The target is a DUF3039 domain-containing protein from Chloroflexota, or possibly one domain of it. Its binding site combines several loops with a helix near the C-terminus.

Target sequence: MTQDPNNPVVLLSADTWHIVEHSRESYVAWCGKKITDRRAHSRLNTIGQENLCPQCLKLFSESSA

Starting antibody Fv: VH: QVQLVQSGAEVKKPGSSVKVSCKASGGTFSTNAVSWVRQAPGQGLEWMGWIIVILGTTNYAQKFQGRVIITADESSNTAYMELNSLKSEDTAVYYCAKAASSDRSGRPGPPGAPLDIWGQGTMVTVSS VL: DIVLTQTPLSLPVSLGDQASISCRSSQSFDDGNGVTYFHWYLQKPGQSPKLLIYKVSNRDSGVPDRFSGSGSGTDFTLKISRVEAEDLGVYFCSQNDVDKGITFGAGTKLELK

In silico complex, binder last:
């Protein structure tokens, strides 16, 4: 998956969805959380913002797009 | 386009503290990590820690754990580094540096992103 | 603890020479996919460091194509195909880790013979 700034890639790791730079290459989320497993991948709009890690959501909401 | 401007040089006595400021202008660094890196005279670069400004989360190098405090004031686009219990070996130029944005679009990059913008440096001299 | 060993520490050149700088990590990048947060910086005399190469081989904006980075595992190399006067200074490699932060090499001084 390639990054779309308005609908970023998300990984489910340790029961929490995180925004990552690239699903295959990312070992750390935007928020600094280490990706310990890769249980699923999706896009932010698909999982919904309510299901995103709060720190990733804050970064997404506060960044320029 | 973003510029990081640091506070002026300081002369300190052993045992005291110093607090260096780093102000962003011409853009924002609030969603990016800001690192503090020092360089003793004639020596290499030594990473001290980072802060993700909007989150307030910090990571300190083990060598400085307990002596360094990195903070930020999001409203003023300013990060701070305070180093306590100063010793003569703390004499160095202290730099702030911003982690690069993801794909350079202004979106956050991961904490492993390179330091793409550096401040001018602040000389801190610790002498008796 | 990660240690980055740069060689050589001093590299005397004539303008127009090829230059090659090595950086070896004490630990491999064990992320499993080969993406490495390994970067090169140049610090010219009297200046702050500036980003040169990021993620092993990507040139930062405005960096001439005479600069190239390569490497994998524990061994990384920066090459300059034809040294110009503006290239003189100290080159630092770095390895960025989410848990351990940023490690820098000791630096390689590129200087005229």
């Amino acid at each position: 998956m390639t990054q779309d700034p308005n609908n970023p890639v998300v990984l489910l790791s340790a029961d929490t969805w995180h925004i990552v730079e690239h699903s295959r290459e990312s070992y750390v989320a935007w928020c600094g959380k280490k990706i310990t497993d890769r249980r699923a991948h999706s896009r932010l709009n698909t999982i919904g913002q309510e299901n995103l890690c709060p720190q990733c959501l804050k970064l997404f909401s506060e960044s320029s797009a | 386009q973003v510029q990081l401007v640091q506070s002026g040089a300081e002369v300190k006595k052993p045992g005291s503290s110093v607090k260096v400021s780093c102000k962003a202008s011409g853009g924002t660094f609030s969603t990016n990590a800001v690192s503090w890196v020092r360089q003793a005279p004639g020596q290499g670069l030594e990473w001290m820690g980072w802060i993700i400004v909007i989150l307030g989360t910090t990571n300190y190098a083990q060598k400085f754990q307990g002596r360094v405090i990195i903070t930020a004031d999001e409203s003023s686009n300013t990060a701070y580094m305070e180093l306590n219990s100063l010793k003569s070996e703390d004499t160095a130029v202290y730099y702030c540096a911003k982690a690069a944005s993801s794909d350079r679009s202004g979106r956050p990059g991961p904490p492993g992103a390179p330091l793409d913008i550096w401040g001018q440096g602040t000389m801190v001299t610790v002498s008796s | 603890d990660i240690v980055l060993t740069q060689t050589p520490l001093s590299l005397p050149v004539s303008l127009g020479d090829q230059a090659s700088i090595s950086c070896r990590s004490s630990q491999s990048f064990d992320d499993g996919n080969g993406v490495t947060y390994f970067h090169w910086y140049l610090q010219k005399p009297g200046q702050s460091p500036k980003l040169l190469i990021y993620k092993v081989s990507n040139r930062d904006s405005g960096v001439p194509d005479r600069f190239s980075g390569s490497g994998s595992g524990t061994d990384f190399t920066l090459k300059i195909s034809r040294v110009e006067a503006e290239d003189l200074g100290v080159y630092f490699c770095s390895q960025n880790d989410v848990d351990k932060g940023i490690t820098f090499g000791a630096g390689t001084k590129l200087e005229l013979k």

All structures and binding outcomes here are computed, not measured. Numbering runs sequentially along each chain, and binder residues are marked heavy or light. Each variant is made from, and compared with, the reference: the best design so far.

## Variant 1

Q: Should heavy Arg107Lys with light Gly32Asp be avoided?

A: Yes, predicted binding drops. Heavy Arg107 hydrogen-bonds to the target's Pro5, Phe60, Ser63 and Ser64 backbone and lies against Trp30, while light Gly32 has no steady contact. Lysine may be unable to replace arginine's broad, hydrogen-bonding tip, but the variant cannot be reliably placed.

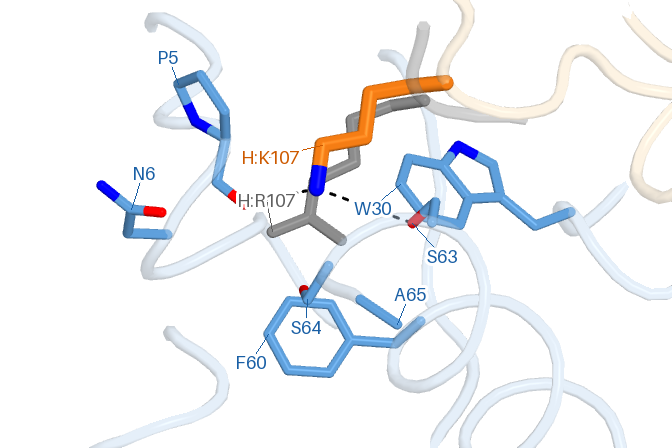
Heavy Arg107Lys near target Pro5, Trp30, Phe60 and Ser63, with the old side chain gray, the new orange and target residues blue. The close-ups each come from a single predicted structure, whose polar contacts are dashed; the text counts only contacts that most of the models share.

## Variant 2

Q: Are heavy Asp103Ser and light Asn33Gln likely to hurt the interaction?

A: No, it is predicted to stay about the same, and the reference stands. Heavy Asp103 only grazes target Pro5; light Asn33 hydrogen-bonds to the target's Arg24 backbone. The new contacts are uncertain.

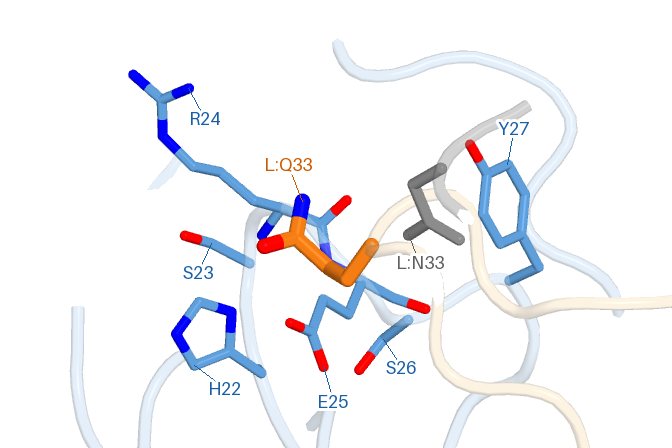
Light Asn33Gln, overlaid on the earlier pose, near target His22, Arg24 and Glu25.

## Variant 3

Q: Do heavy Ser101Asp and Ser105Thr strengthen, weaken or preserve binding?

A: They preserve it, by this estimate, and are not adopted. Both CDR-H3 serines have little or no target contact, which may explain the tolerance, though the variant's pose is unclear.

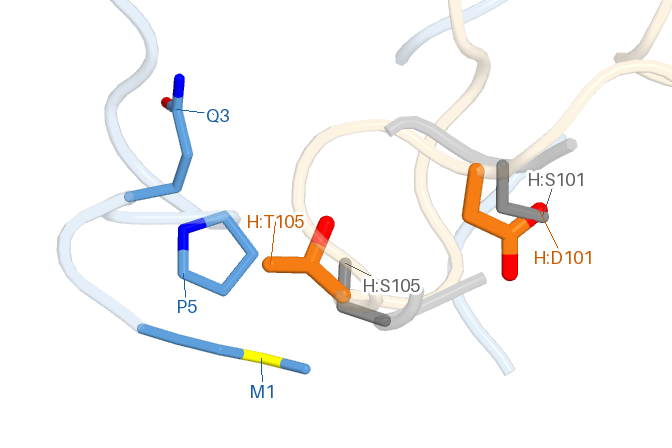
Heavy Ser105Thr and Ser101Asp with target Met1, Gln3 and Pro5.

## Variant 4

Q: Is binding preserved with heavy Ala113Arg and light Lys100His?

A: Preserved and improved, as modelled; this becomes the reference. In CDR-H3, heavy Arg113 forms a salt bridge with target Glu21, whereas alanine had no steady contact. Light position 100 has none before or after. The charge pairing plausibly outweighs heavy Arg107's lost hold on target Phe60, although neither edit is tested alone.

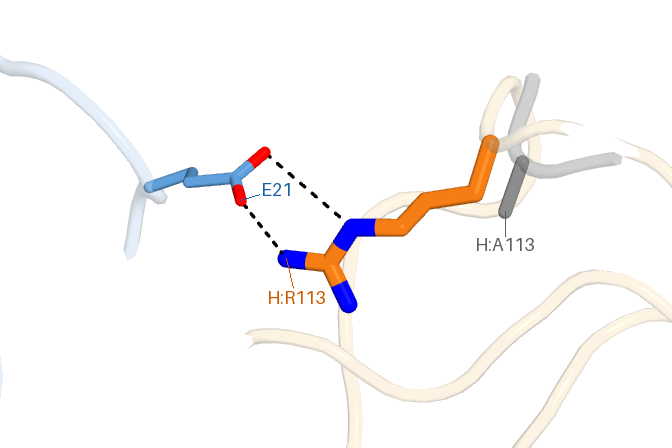
Heavy Ala113Arg beside target Glu21.

## Variant 5

Q: Should heavy Leu55Ile with Pro111Lys be avoided?

A: Yes, computed binding falls. Heavy Leu55, in CDR-H2, nestles against target Cys31, Gln55, Lys58 and Leu59; heavy Pro111, in CDR-H3, rests by target Gly32. Altered branching or a looser loop could be responsible, but no dependable pose emerges.

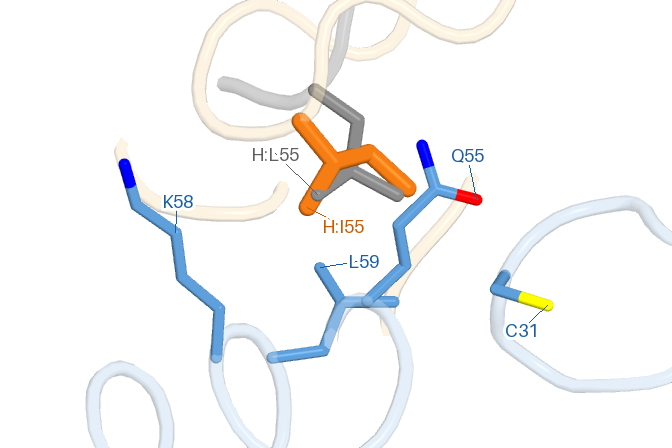
Heavy Leu55Ile among target Cys31, Gln55, Lys58 and Leu59.

## Variant 6

Q: Are light Asn33Gln and Tyr37Ile likely to hurt the interaction?

A: No, they are predicted to help, and both join the reference. In CDR-L1, light Asn33 leans on target Glu25, while glutamine only brushes it and His22. Isoleucine gives up tyrosine's faint touch on target Glu21 and His22. Heavy Thr31 regains target Ser63, but these contacts hardly explain the gain.

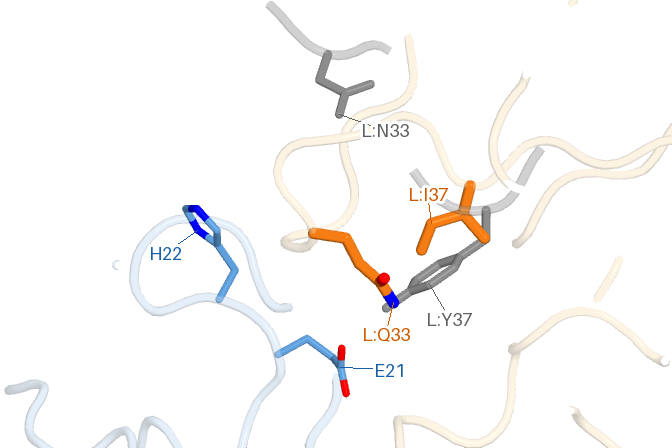
Light Asn33Gln and Tyr37Ile near target Glu21 and His22, with the old binder overlaid on the new pose.

## Variant 7

Q: Do heavy Thr57Lys, heavy Asp103Ser and light Ile102Pro strengthen, weaken or preserve binding?

A: They strengthen it, by this estimate, and all carry forward. Heavy Thr57, in CDR-H2, only skims the target; the longer lysine hydrogen-bonds to target Gln55 and the Cys31 backbone. The other edited positions make no steady contact. Heavy Gly106 and light Gln33 also gain hydrogen bonds, to target Ser64 and His22 respectively. Lysine's reach is a plausible contributor, but is not isolated.

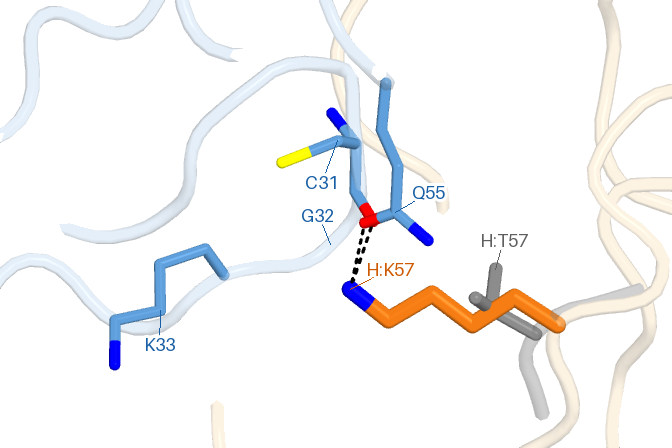
Heavy Thr57Lys near target Cys31 and Gln55.

## Variant 8

Q: Is binding preserved with heavy Leu55Phe and Arg107Gly?

A: No, the model shows it reduced. Phenylalanine keeps leucine's neighbors, but glycine loses arginine's hydrogen bonds and packing, merely grazing target Ser63. The pose shifts, plausibly because that anchor is gone.

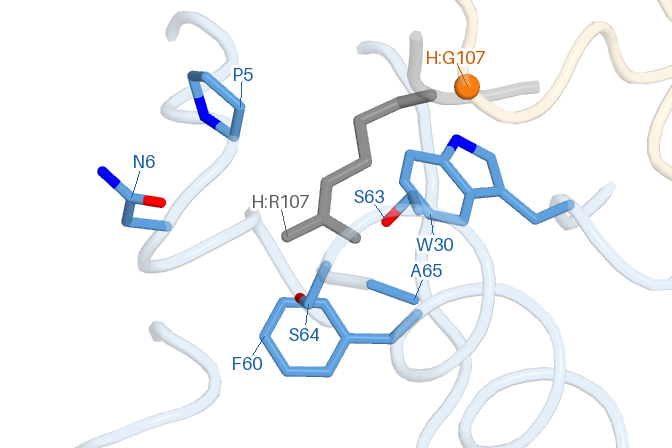
Heavy Arg107Gly near target Pro5, Trp30, Phe60 and Ser63.

## Variant 9

Q: Should heavy Ser102Thr with Pro111Ile be avoided?

A: Yes, predicted binding drops sharply. Heavy Ser102 lightly touches target Gln3 and Glu21, and heavy Pro111 sits against target Gly32. Proline's ring may hold CDR-H3 in shape, though no reliable pose confirms this.

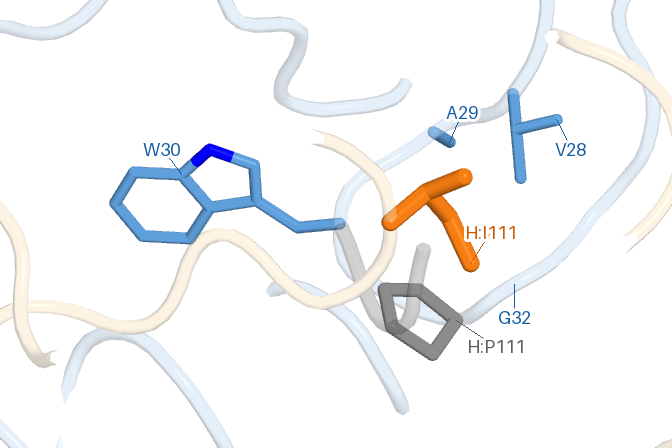
Heavy Pro111Ile near target Val28, Trp30 and Gly32.

## Variant 10

Q: Are heavy Leu55Val and Ser105Gly likely to hurt the interaction?

A: Yes, the predicted loss is large. Valine is shorter than leucine, and glycine removes a side chain that now meets target Pro5 and Ala65. Both could thin the packing, but the variant's position is unresolved.

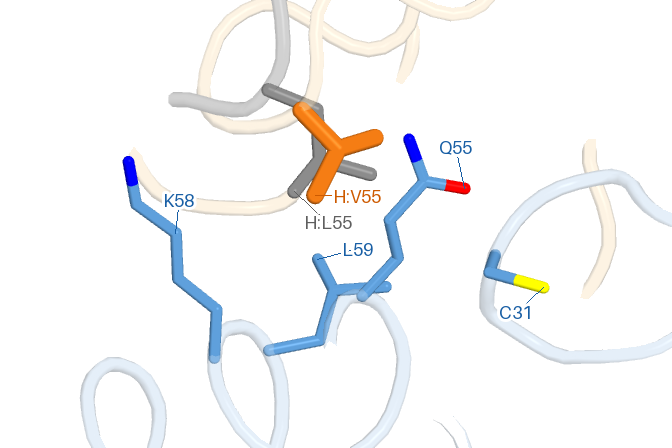
Heavy Leu55Val among target Cys31, Gln55, Lys58 and Leu59.

## Variant 11

Q: Do heavy Leu55Ile, heavy Gly106Ala and light Asp31Asn strengthen, weaken or preserve binding?

A: They weaken it greatly, by this estimate. Isoleucine touches the same residues as leucine, but heavy Lys57 loses its bond to target Gln55. Heavy Ala106 lacks glycine's backbone bond to target Ser64, and light Asn31 trades aspartate's bond to target His22 for packing on Tyr27. These scattered hydrogen-bond losses may add up.

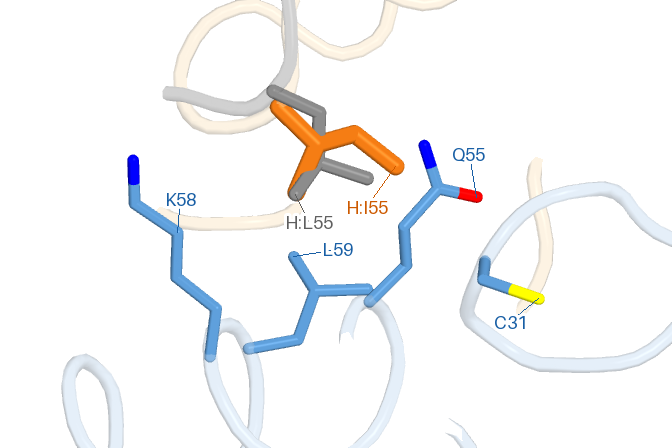
Heavy Leu55Ile beside target Cys31, Gln55, Lys58 and Leu59.

## Variant 12

Q: Is binding preserved with heavy Leu55Phe and light Gly32Lys?

A: No, it is predicted to be much reduced. Lysine turns glycine's glancing contact with target Glu25 into a salt bridge, yet light Asp31 and Gln33 lose their bonds to target His22. The bulkier phenylalanine also loses target Cys31. The new charge pair apparently cannot compensate.

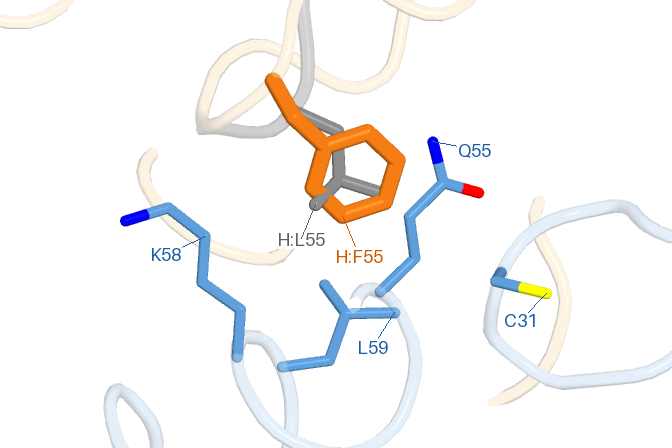
Heavy Leu55Phe with target Cys31, Gln55, Lys58 and Leu59.

## Variant 13

Q: Should heavy Leu55Asn with light Gln33Arg be avoided?

A: Yes, modelled binding falls steeply. Polar asparagine may suit leucine's packing site poorly, and arginine may not reproduce glutamine's bond to target His22. With no trustworthy pose, both explanations are tentative.

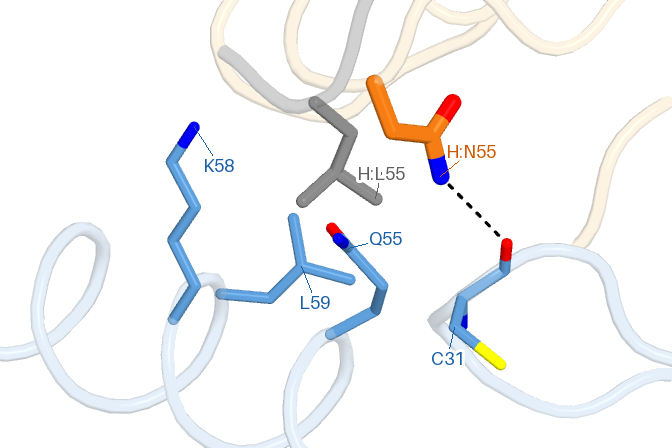
Heavy Leu55Asn among target Cys31, Gln55, Lys58 and Leu59.

## Variant 14

Q: Are heavy Leu55Ile and light Asp31Ser likely to hurt the interaction?

A: Yes, considerably, according to the prediction. The shorter serine loses aspartate's hold on target His22. Isoleucine retains leucine's partners, but heavy Lys57 again loses its bond to target Gln55, hinting that branching here disturbs nearby geometry. Heavy Gly106's bond to target Ser64 also disappears.

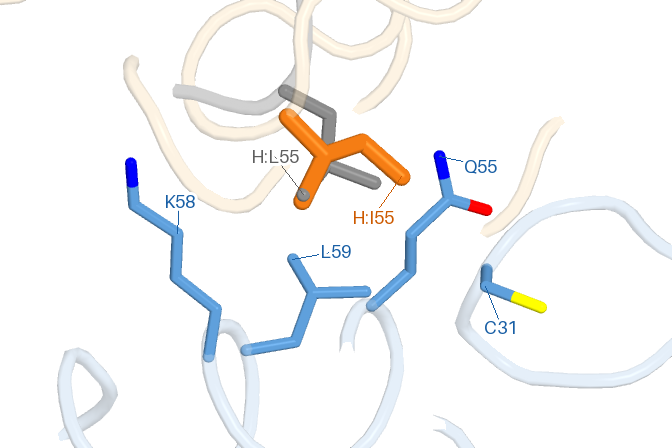
Heavy Leu55Ile near target Cys31, Gln55, Lys58 and Leu59.

## Variant 15

Q: Do heavy Lys57Tyr and Pro111Met strengthen, weaken or preserve binding?

A: They weaken it markedly, by this estimate. Tyrosine's rigid ring may miss lysine's bonds to target Cys31 and Gln55, while methionine lacks proline's backbone constraint. The new contacts cannot be established.

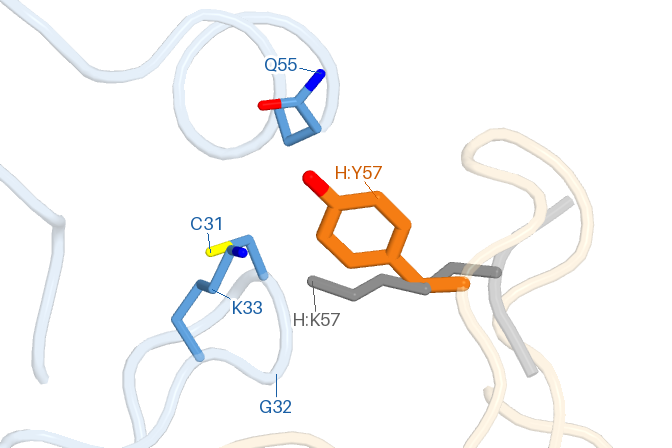
Heavy Lys57Tyr near target Cys31 and Gln55.

## Variant 16

Q: Is binding preserved with heavy Ser105Thr and light Gln33Asn?

A: No, computed binding is reduced. Threonine keeps target Pro5 but loses Ala65, and heavy Gly106 loses its bond to target Ser64. Asparagine, perhaps too short here, loses glutamine's bond to target His22, and light Asp31's goes too. Heavy Ser105Thr is part of a neutral pair in variant 3, so context may matter.

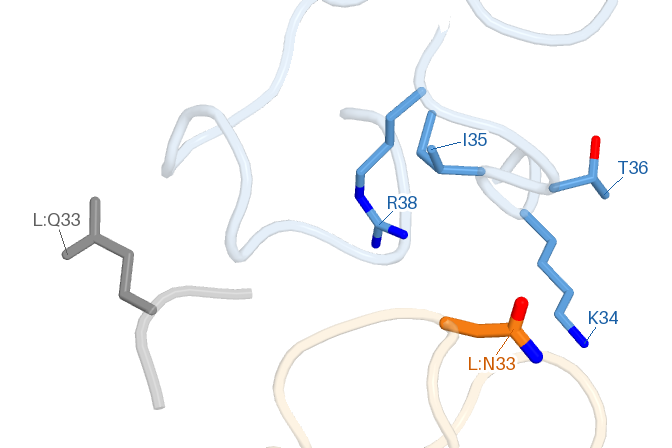
Light Gln33Asn with target Lys34, Ile35, Thr36 and Arg38, with the old binder overlaid on the new pose.

## Variant 17

Q: Should heavy Leu55Ile, heavy Pro111Asn and light Val98Tyr be avoided?

A: As a set, yes: predicted binding drops heavily. Besides replacing the packed leucine and proline, this enlarges light Val98, which sits in CDR-L3 against target Tyr27 and Lys34. Crowding is possible, but the pose is too uncertain to tell.

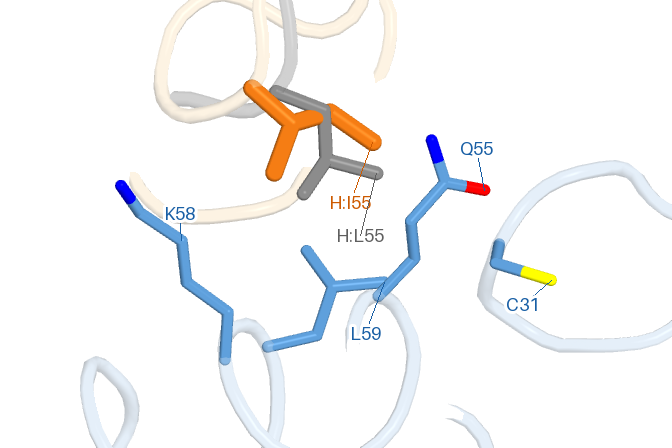
Heavy Leu55Ile, overlaid on the earlier pose, near target Cys31, Gln55, Lys58 and Leu59.

## What the predictions favor

Variant 7 is the best overall, with far better predicted binding than the start and a moderately confident interface. It carries heavy Thr57Lys, Asp103Ser and Ala113Arg, plus light Asn33Gln, Tyr37Ile, Lys100His and Ile102Pro.

Final sequence: VH: QVQLVQSGAEVKKPGSSVKVSCKASGGTFSTNAVSWVRQAPGQGLEWMGWIIVILGKTNYAQKFQGRVIITADESSNTAYMELNSLKSEDTAVYYCAKAASSSRSGRPGPPGRPLDIWGQGTMVTVSS VL: DIVLTQTPLSLPVSLGDQASISCRSSQSFDDGQGVTIFHWYLQKPGQSPKLLIYKVSNRDSGVPDRFSGSGSGTDFTLKISRVEAEDLGVYFCSQNDVDHGPTFGAGTKLELK

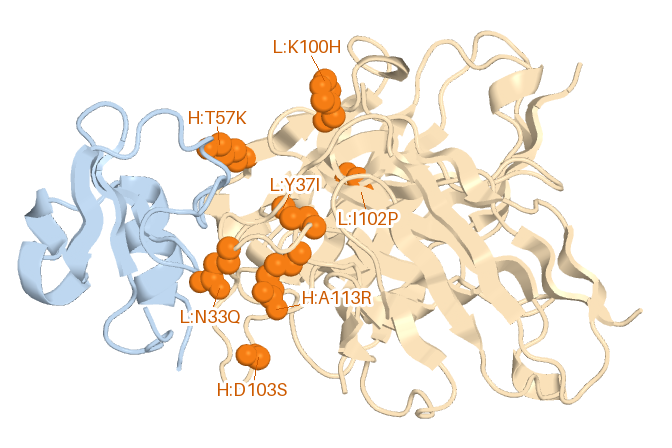
The final complex, with the target pale blue, the binder pale orange and side chains changed from the start as orange spheres.

The predictions favor long, positive side chains on the heavy chain: Arg107 against the target's C-terminal backbone and Trp30, Arg113 opposite target Glu21, and Lys57 reaching target Cys31 and Gln55. They also favor heavy Leu55 against the target helix, and compact heavy Ser105, Gly106 and Pro111 in CDR-H3. On the light chain, Asp31 and Gln33 supply hydrogen bonds to target His22, while Val98 packs against target Lys34 and Asp99 pairs with its charge.

Avoid replacing heavy Leu55, Arg107 or Pro111, even with similar residues, or sacrificing the bonds to target His22. Every such variant fares worse in the predictions, though each combines edits, so individual blame remains an inference.